Student: A leucine on one strand of the target meets the binder through both its side chain and its backbone. What surrounds it? The target is an ABC transporter from Syntrophus, possibly just one domain.

Target sequence: MDIPLISNLNVWQNIALIRFYHFNESRLPARKRVLGLLNRFQKMEIADLRIAALDHRERFLVKLLRAAMVQDALLVIDRPFRLVPDLPDAEMIEDSLAQIDELYTSCQIFDYAWNRNKYRIKDVSEY

Starting minibinder, 65 residues: PLRPDMSPREVVEALNRDYGLPAALIDDDDGGLIEIPEKPKKNVELPEPFGIDPDDRIRVIFRPR

Structure prediction before any mutation:
């Protein structure tokens, strides 16, 4: 199922989509769940904004948290510096993954070999 | 089974289709691929992750805990 970021929904609603449609959560519990997660990143203030108001780092966070709403998923991040081109390294990505490490099973980040030195994580596989 | 030449999207689809595992893709695309199996398989060994293109690609593995 391919779920776009929906421009006419608030940030928190975009994050909670899978809770509504797959898990049948009602709006109040779903919003509470999302606000708790945004609070871990000190970003509760974006919850009621539209996607268009977000910077690249905030947009990444929304996509990450939306994926995390699945619970216990295997996460796959493809070329994160295309998502957040202004990052000097992967520190924010790695820290974000650590902040929600109870919500997913593992994460695989696919990238170009020339970005290898941007990552602190030691489980880098070259193919 | 997962192959080393699979794209990230193909990996997410295969984790769901062939292994019955929930998986989600985070990429630059406006959409977001999320695959949740109707009936998750029990006791499934996690497949070894593989890269897309061995010449110019890497895969970084982040394991919680």

Tutor: That is target Leu74. Binder Leu15, Leu21 and Leu46 rest against it, and the binder's first strand runs alongside it toward target Asp78. The second strand pairs with the target's N-terminus, and the third lies along target Cys107 to Asp111. All structures and effects on binding here are computed, not measured.

Student: What happens with Pro8 to Ala, in the binder's helix?

Tutor: The ranking hardly moves, so Pro8 stays. Alanine touches target Asp78 and Phe110 just as proline does, which suggests that the ring is dispensable.

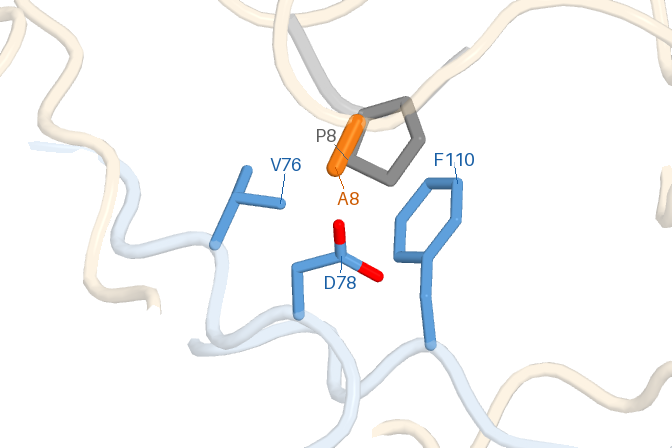
Pro8 to Ala, with the old side chain gray, the new one orange, and target Val76, Asp78 and Phe110 blue. Throughout, dashed lines are the polar contacts of just the one model drawn; some don't hold up in repeat predictions, and the text doesn't count them.

Student: And Asp56 to Arg, in the loop before the third strand?

Tutor: It ranks far better and becomes the best design so far. Aspartate makes a backbone hydrogen bond with target Ala113, whereas arginine forms a salt bridge with target Asp123. Its neighbors move too: binder Arg57 leaves target Tyr112 for the backbone of target Asp101, and binder Ile58 leaves target Asp111. The gain may reflect both the charge pairing and a reseating of this segment.

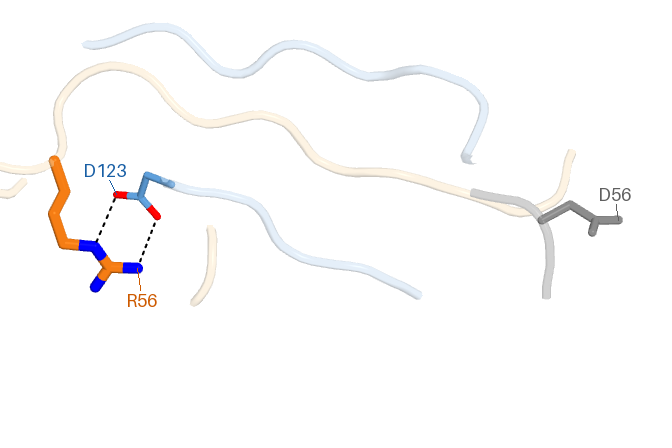
Asp56 to Arg near target Asp123, with the old binder laid onto the new pose.

Student: With Arg56 carried forward, what about Ile26 to Lys in the first strand?

Tutor: That is predicted to weaken binding greatly. Isoleucine sits among target Phe60, Leu64, Ala67 and Ile77. The lysine variant cannot be placed reliably, so its contacts are unknown, but burying a charge in that hydrophobic patch is probably costly.

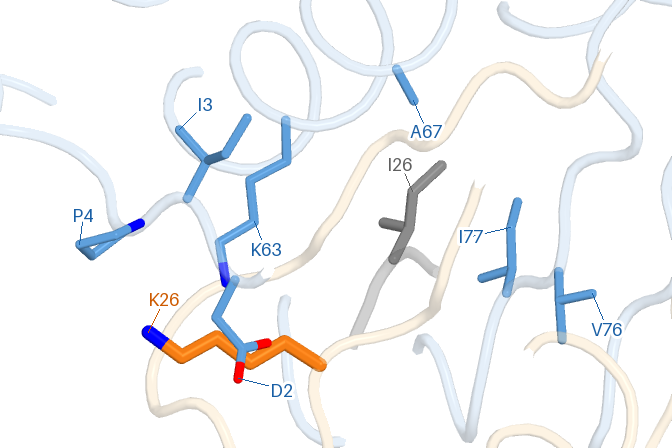
Ile26 to Lys, laid onto the earlier design's pose, with target Lys63, Ala67, Val76 and Ile77.

Student: How does Leu21 to His fare, in the loop after the helix?

Tutor: It ranks far worse. Leucine lies against target Leu74, while the more polar histidine meets target Ala73 and Thr105 instead. Binder Arg56 also loses its salt bridge, so the cost may extend beyond the missing contact between leucines.

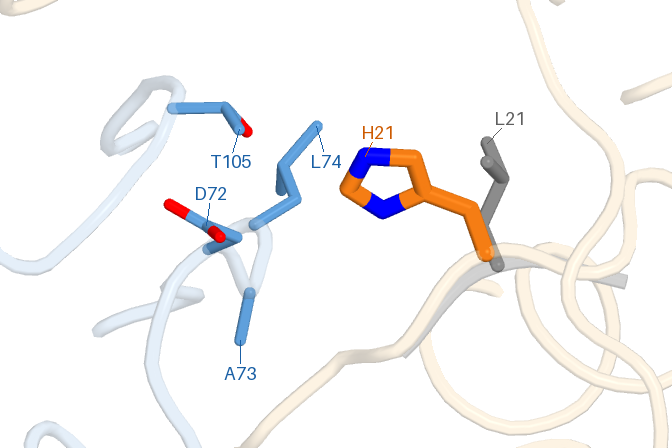
Leu21 to His, with target Ala73, Leu74 and Thr105.

Student: What does the loop mutation Phe50 to Gly do?

Tutor: It underperforms badly in silico. Phenylalanine only grazes target Gln108 and Phe110, and glycine makes no lasting contact. Yet the binder shifts, and its Arg56 comes away from target Asp123. Perhaps flexible glycine lets the loop lose a useful shape.

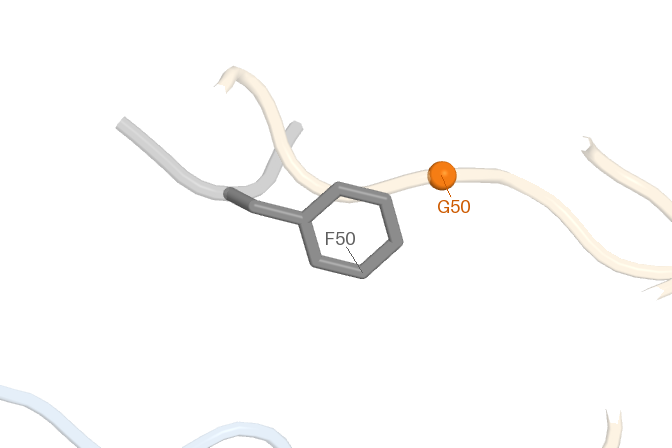
Phe50 to Gly, with the old binder laid onto the new pose.

Student: And Pro22 to Met, just before the first strand?

Tutor: It is computed to be highly unfavorable. Methionine keeps proline's contact with target Ala73 and backbone bond with target Leu74, and also reaches target Val70 and Asp72. However, the pose changes and binder Leu21 loses target Leu74. Proline's rigidity may be what positions this loop.

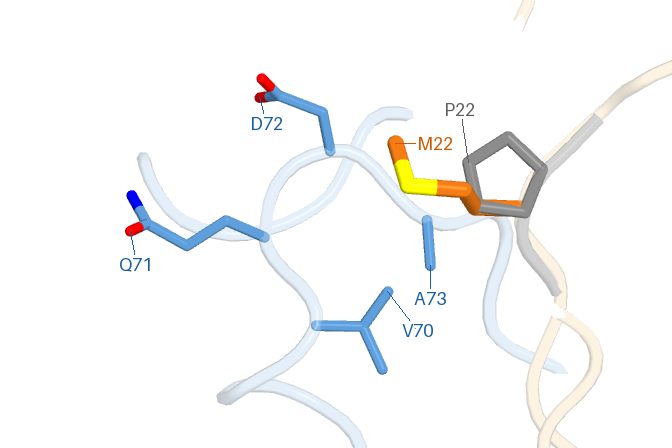
Pro22 to Met, with target Val70, Asp72 and Ala73.

Student: Back in the helix, what comes of Pro8 to Ser?

Tutor: It ranks about level and is not kept. Serine hydrogen-bonds to target Asp78 but gives up proline's contact with target Phe110. Taken with the alanine result, this suggests that several small residues serve equally well.

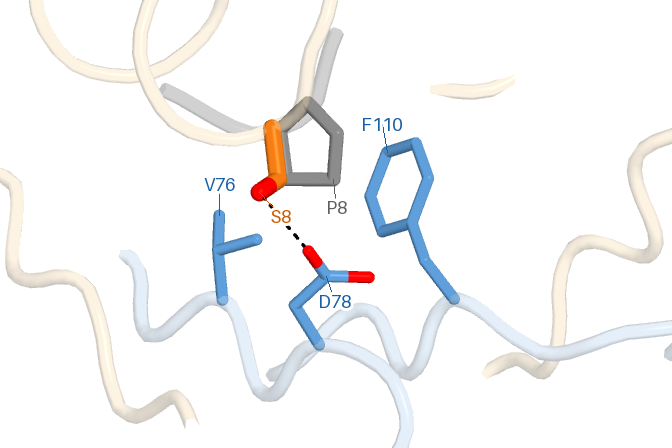
Pro8 to Ser, with target Val76, Asp78 and Phe110.

Student: What about Ile52 to Pro, in the long loop?

Tutor: That is expected to hurt a great deal. Isoleucine rests on target Leu74 and Thr105, while proline finds no stable partner. The binder moves and its Arg56 salt bridge breaks. Lost hydrophobic packing and a constrained backbone could both contribute.

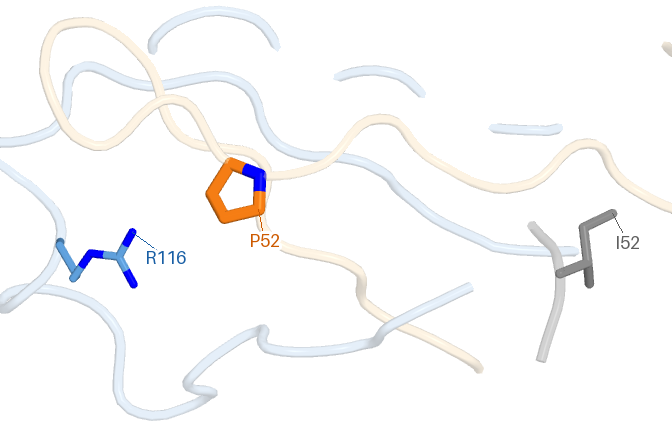
Ile52 to Pro near target Arg116, with the old binder laid onto the new pose.

Student: And Ile36 to Arg, just past the second strand?

Tutor: Predicted binding weakens sharply. Isoleucine nestles against target Ile18, His22 and Val70. Arginine adds hydrogen bonds to the backbone of target Val70 and Gln71, but loses target Ile18, and the pose shifts. This largely nonpolar patch seems to prefer a compact hydrophobic group.

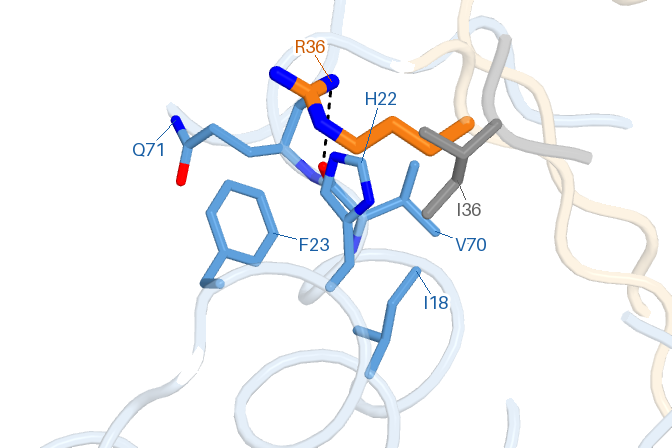
Ile36 to Arg, with target Ile18, His22, Phe23, Val70 and Gln71.

Student: How does Arg59 to Ala turn out, in the third strand?

Tutor: It ranks far below the best design so far. Arginine touches target Asp123 while its backbone pairs with target Cys107 and Ile109. Alanine pairs with target Leu74 and Val76, where the binder's first strand normally lies. Such a rearrangement suggests that arginine helps specify which strand goes where.

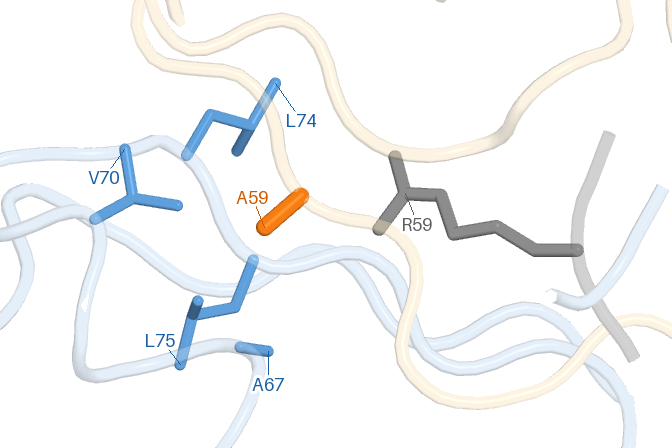
Arg59 to Ala near target Ala67, Val70 and Leu74, with the old binder laid onto the new pose.

Student: What happens with Ala24 to Tyr, in the first strand?

Tutor: It is computed to be roughly neutral, so Ala24 stays. Tyrosine preserves the contact with target Ala67 and the backbone pairing, and adds a hydrogen bond to target Arg66. Binder Ile26 loses target Phe60, which may offset that addition.

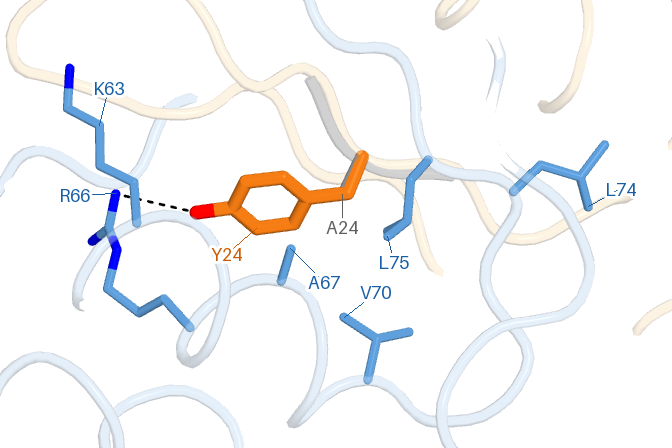
Ala24 to Tyr, with target Arg66, Ala67 and Leu74.

Student: And next door, Leu25 to Tyr?

Tutor: This one underperforms heavily in silico. Both side chains touch target Val76, and tyrosine also hydrogen-bonds to target Asp78. But the binder is displaced, with its Ile26 leaving target Phe60 and its Ile52 leaving target Thr105. The ring may be too bulky for this face of the strand.

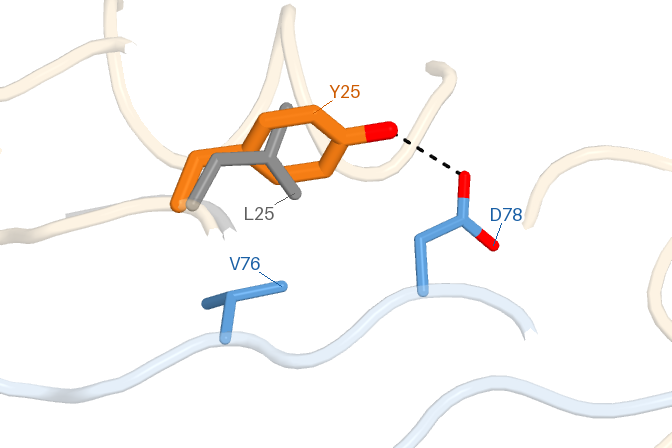
Leu25 to Tyr, with target Val76 and Asp78.

Student: What about Ile58 to Arg, in the third strand?

Tutor: It ranks better and is now the best design so far. Going into this step, isoleucine lies against target Leu97 and Ile121. Arginine lies along target Leu97 and Ala98, forms a salt bridge with target Asp101 and hydrogen-bonds to target Tyr104. Its carbon chain plausibly supplies the packing while its charged tip satisfies the polar rim.

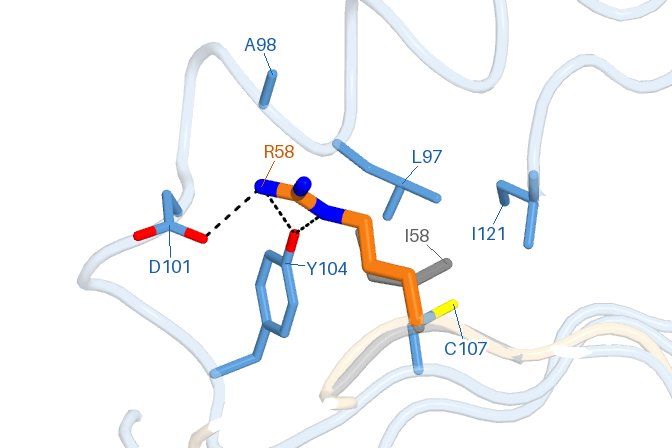
Ile58 to Arg, with target Leu97, Ala98, Asp101 and Tyr104.

Student: With Arg56 and Arg58 in the binder, what does Glu35 to Leu do?

Tutor: Predicted binding is essentially unchanged, and Glu35 stays. Either residue at this second-strand position only brushes target Met1, so its chemistry probably matters little to the interface.

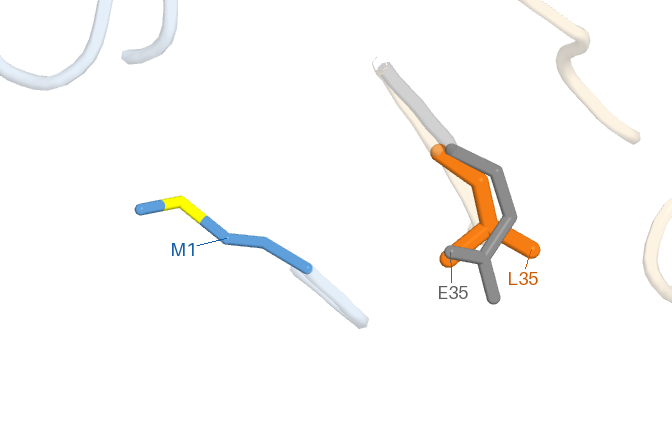
Glu35 to Leu, with target Met1.

Student: And Met6 to Ser, in the loop before the helix?

Tutor: It ranks about the same and is not adopted. Both residues make only glancing contact with target Phe110. Binder Pro49 loses a backbone hydrogen bond to target Gln108, at no apparent cost.

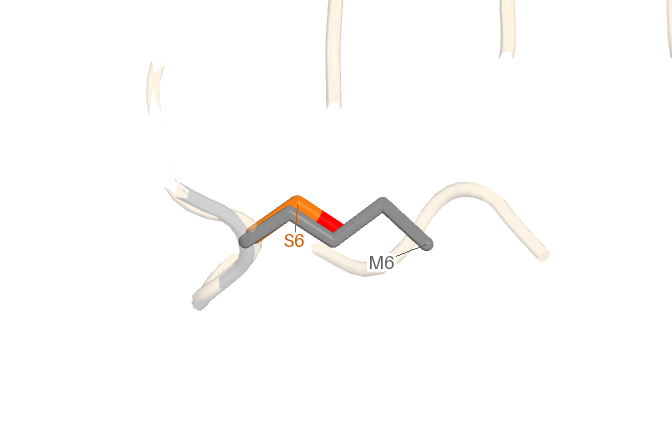
Met6 to Ser, with no target residue close enough to be drawn.

Student: How does the loop mutation Arg57 to Gln fare?

Tutor: It is expected to hurt. Glutamine retains hydrogen bonds to the backbone of target Asp101, Tyr104 and Cys107. It lacks arginine's salt bridge with target Asp101 and its bond to the backbone of target Thr105, so charge and reach both seem useful.

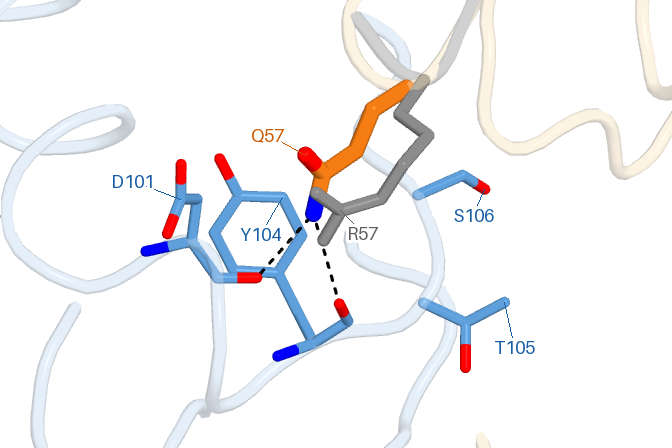
Arg57 to Gln, with target Asp101, Tyr104 and Thr105.

Student: What comes of Gly32 to Thr, in the second strand?

Tutor: The two are about even in silico, so Gly32 remains. Threonine keeps the backbone bonds with target Asp2 and Ile3 and gains a hydrogen bond to target Arg66. As with tyrosine at binder position 24, reaching that arginine brings no clear benefit.

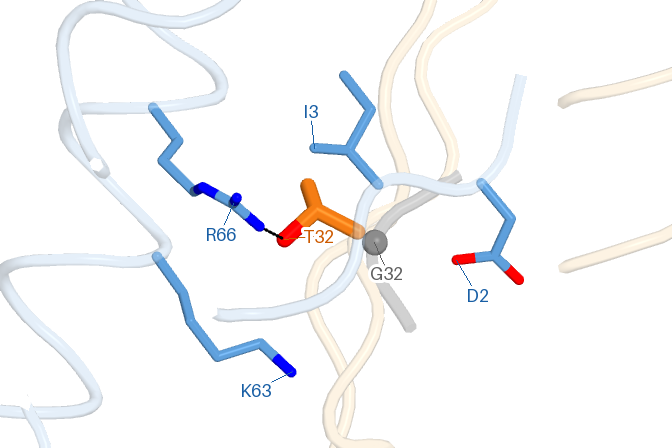
Gly32 to Thr, with target Asp2, Ile3 and Arg66.

Student: And Ala23 to Met, in the first strand?

Tutor: It is computed to be strongly unfavorable. Alanine scarcely reaches target Ala73 and Leu74. Methionine presses against target Leu74, but binder Leu15 loses that same partner, and binder Gly32 loses its bond to target Asp2. The longer side chain may crowd an already filled cluster.

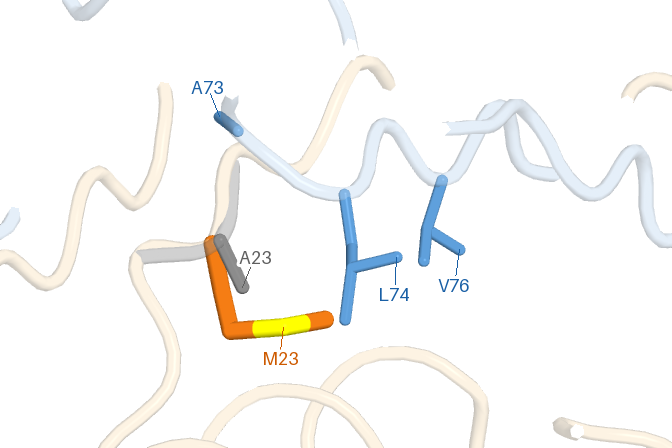
Ala23 to Met, with target Ala73, Leu74 and Val76.

Student: What about Ile34 to Met, in the second strand?

Tutor: The ranking holds steady, and Ile34 stays. Methionine keeps the backbone bond with target Met1 and adds packing against target Met1, Arg66 and Val70. The contacts do not explain why this brings no gain.

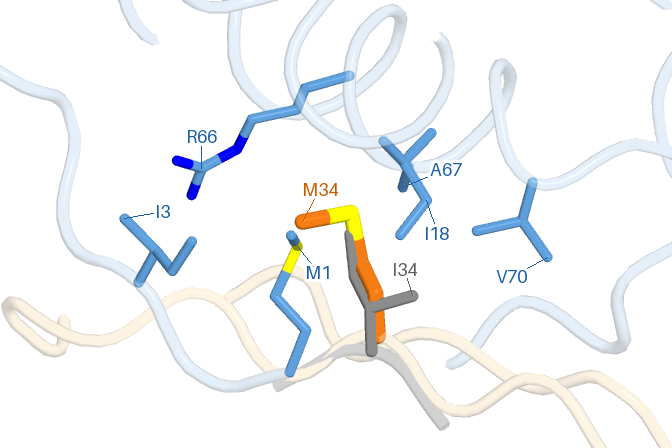
Ile34 to Met, with target Met1, Arg66 and Val70.

Student: Which design is best overall?

Tutor: The one carrying Asp56 to Arg and Ile58 to Arg. It ranks far better than the start, and its interface is predicted with confidence.

Final sequence: PLRPDMSPREVVEALNRDYGLPAALIDDDDGGLIEIPEKPKKNVELPEPFGIDPDRRRRVIFRPR

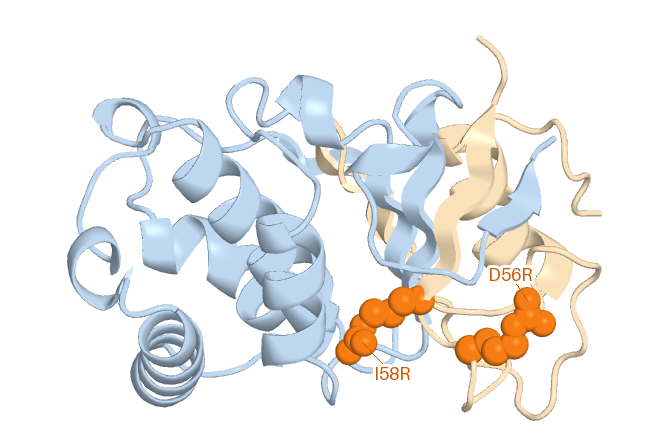
The final complex, with the target pale blue, the binder pale orange, and binder Arg56 and Arg58 as orange spheres.

Student: So what does this target want from a binder?

Tutor: The predictions favor strands that pair with the target's backbone, supported by well-fitted hydrophobic side chains. Binder Ile26 covers the patch around target Phe60 and Leu64, binder Leu21 and Ile52 meet target Leu74, binder Leu25 meets target Val76, and binder Ile36 sits by target Ile18 and Val70.

They also favor arginine near the target's acidic residues, at binder positions 56 and 59 beside target Asp123 and at 57 and 58 beside target Asp101. Binder Pro22 and Phe50 appear worth keeping, probably for loop shape. Binder positions 6, 8, 24, 32, 34 and 35 accept the mutations tried without improving.

The predictions argue against polar or charged replacements at binder positions 21, 26 and 36, extra bulk at 23 and 25, proline at 52, and removing arginine at 57 or 59. A new contact is expected to be a poor trade when it unseats the packing around it.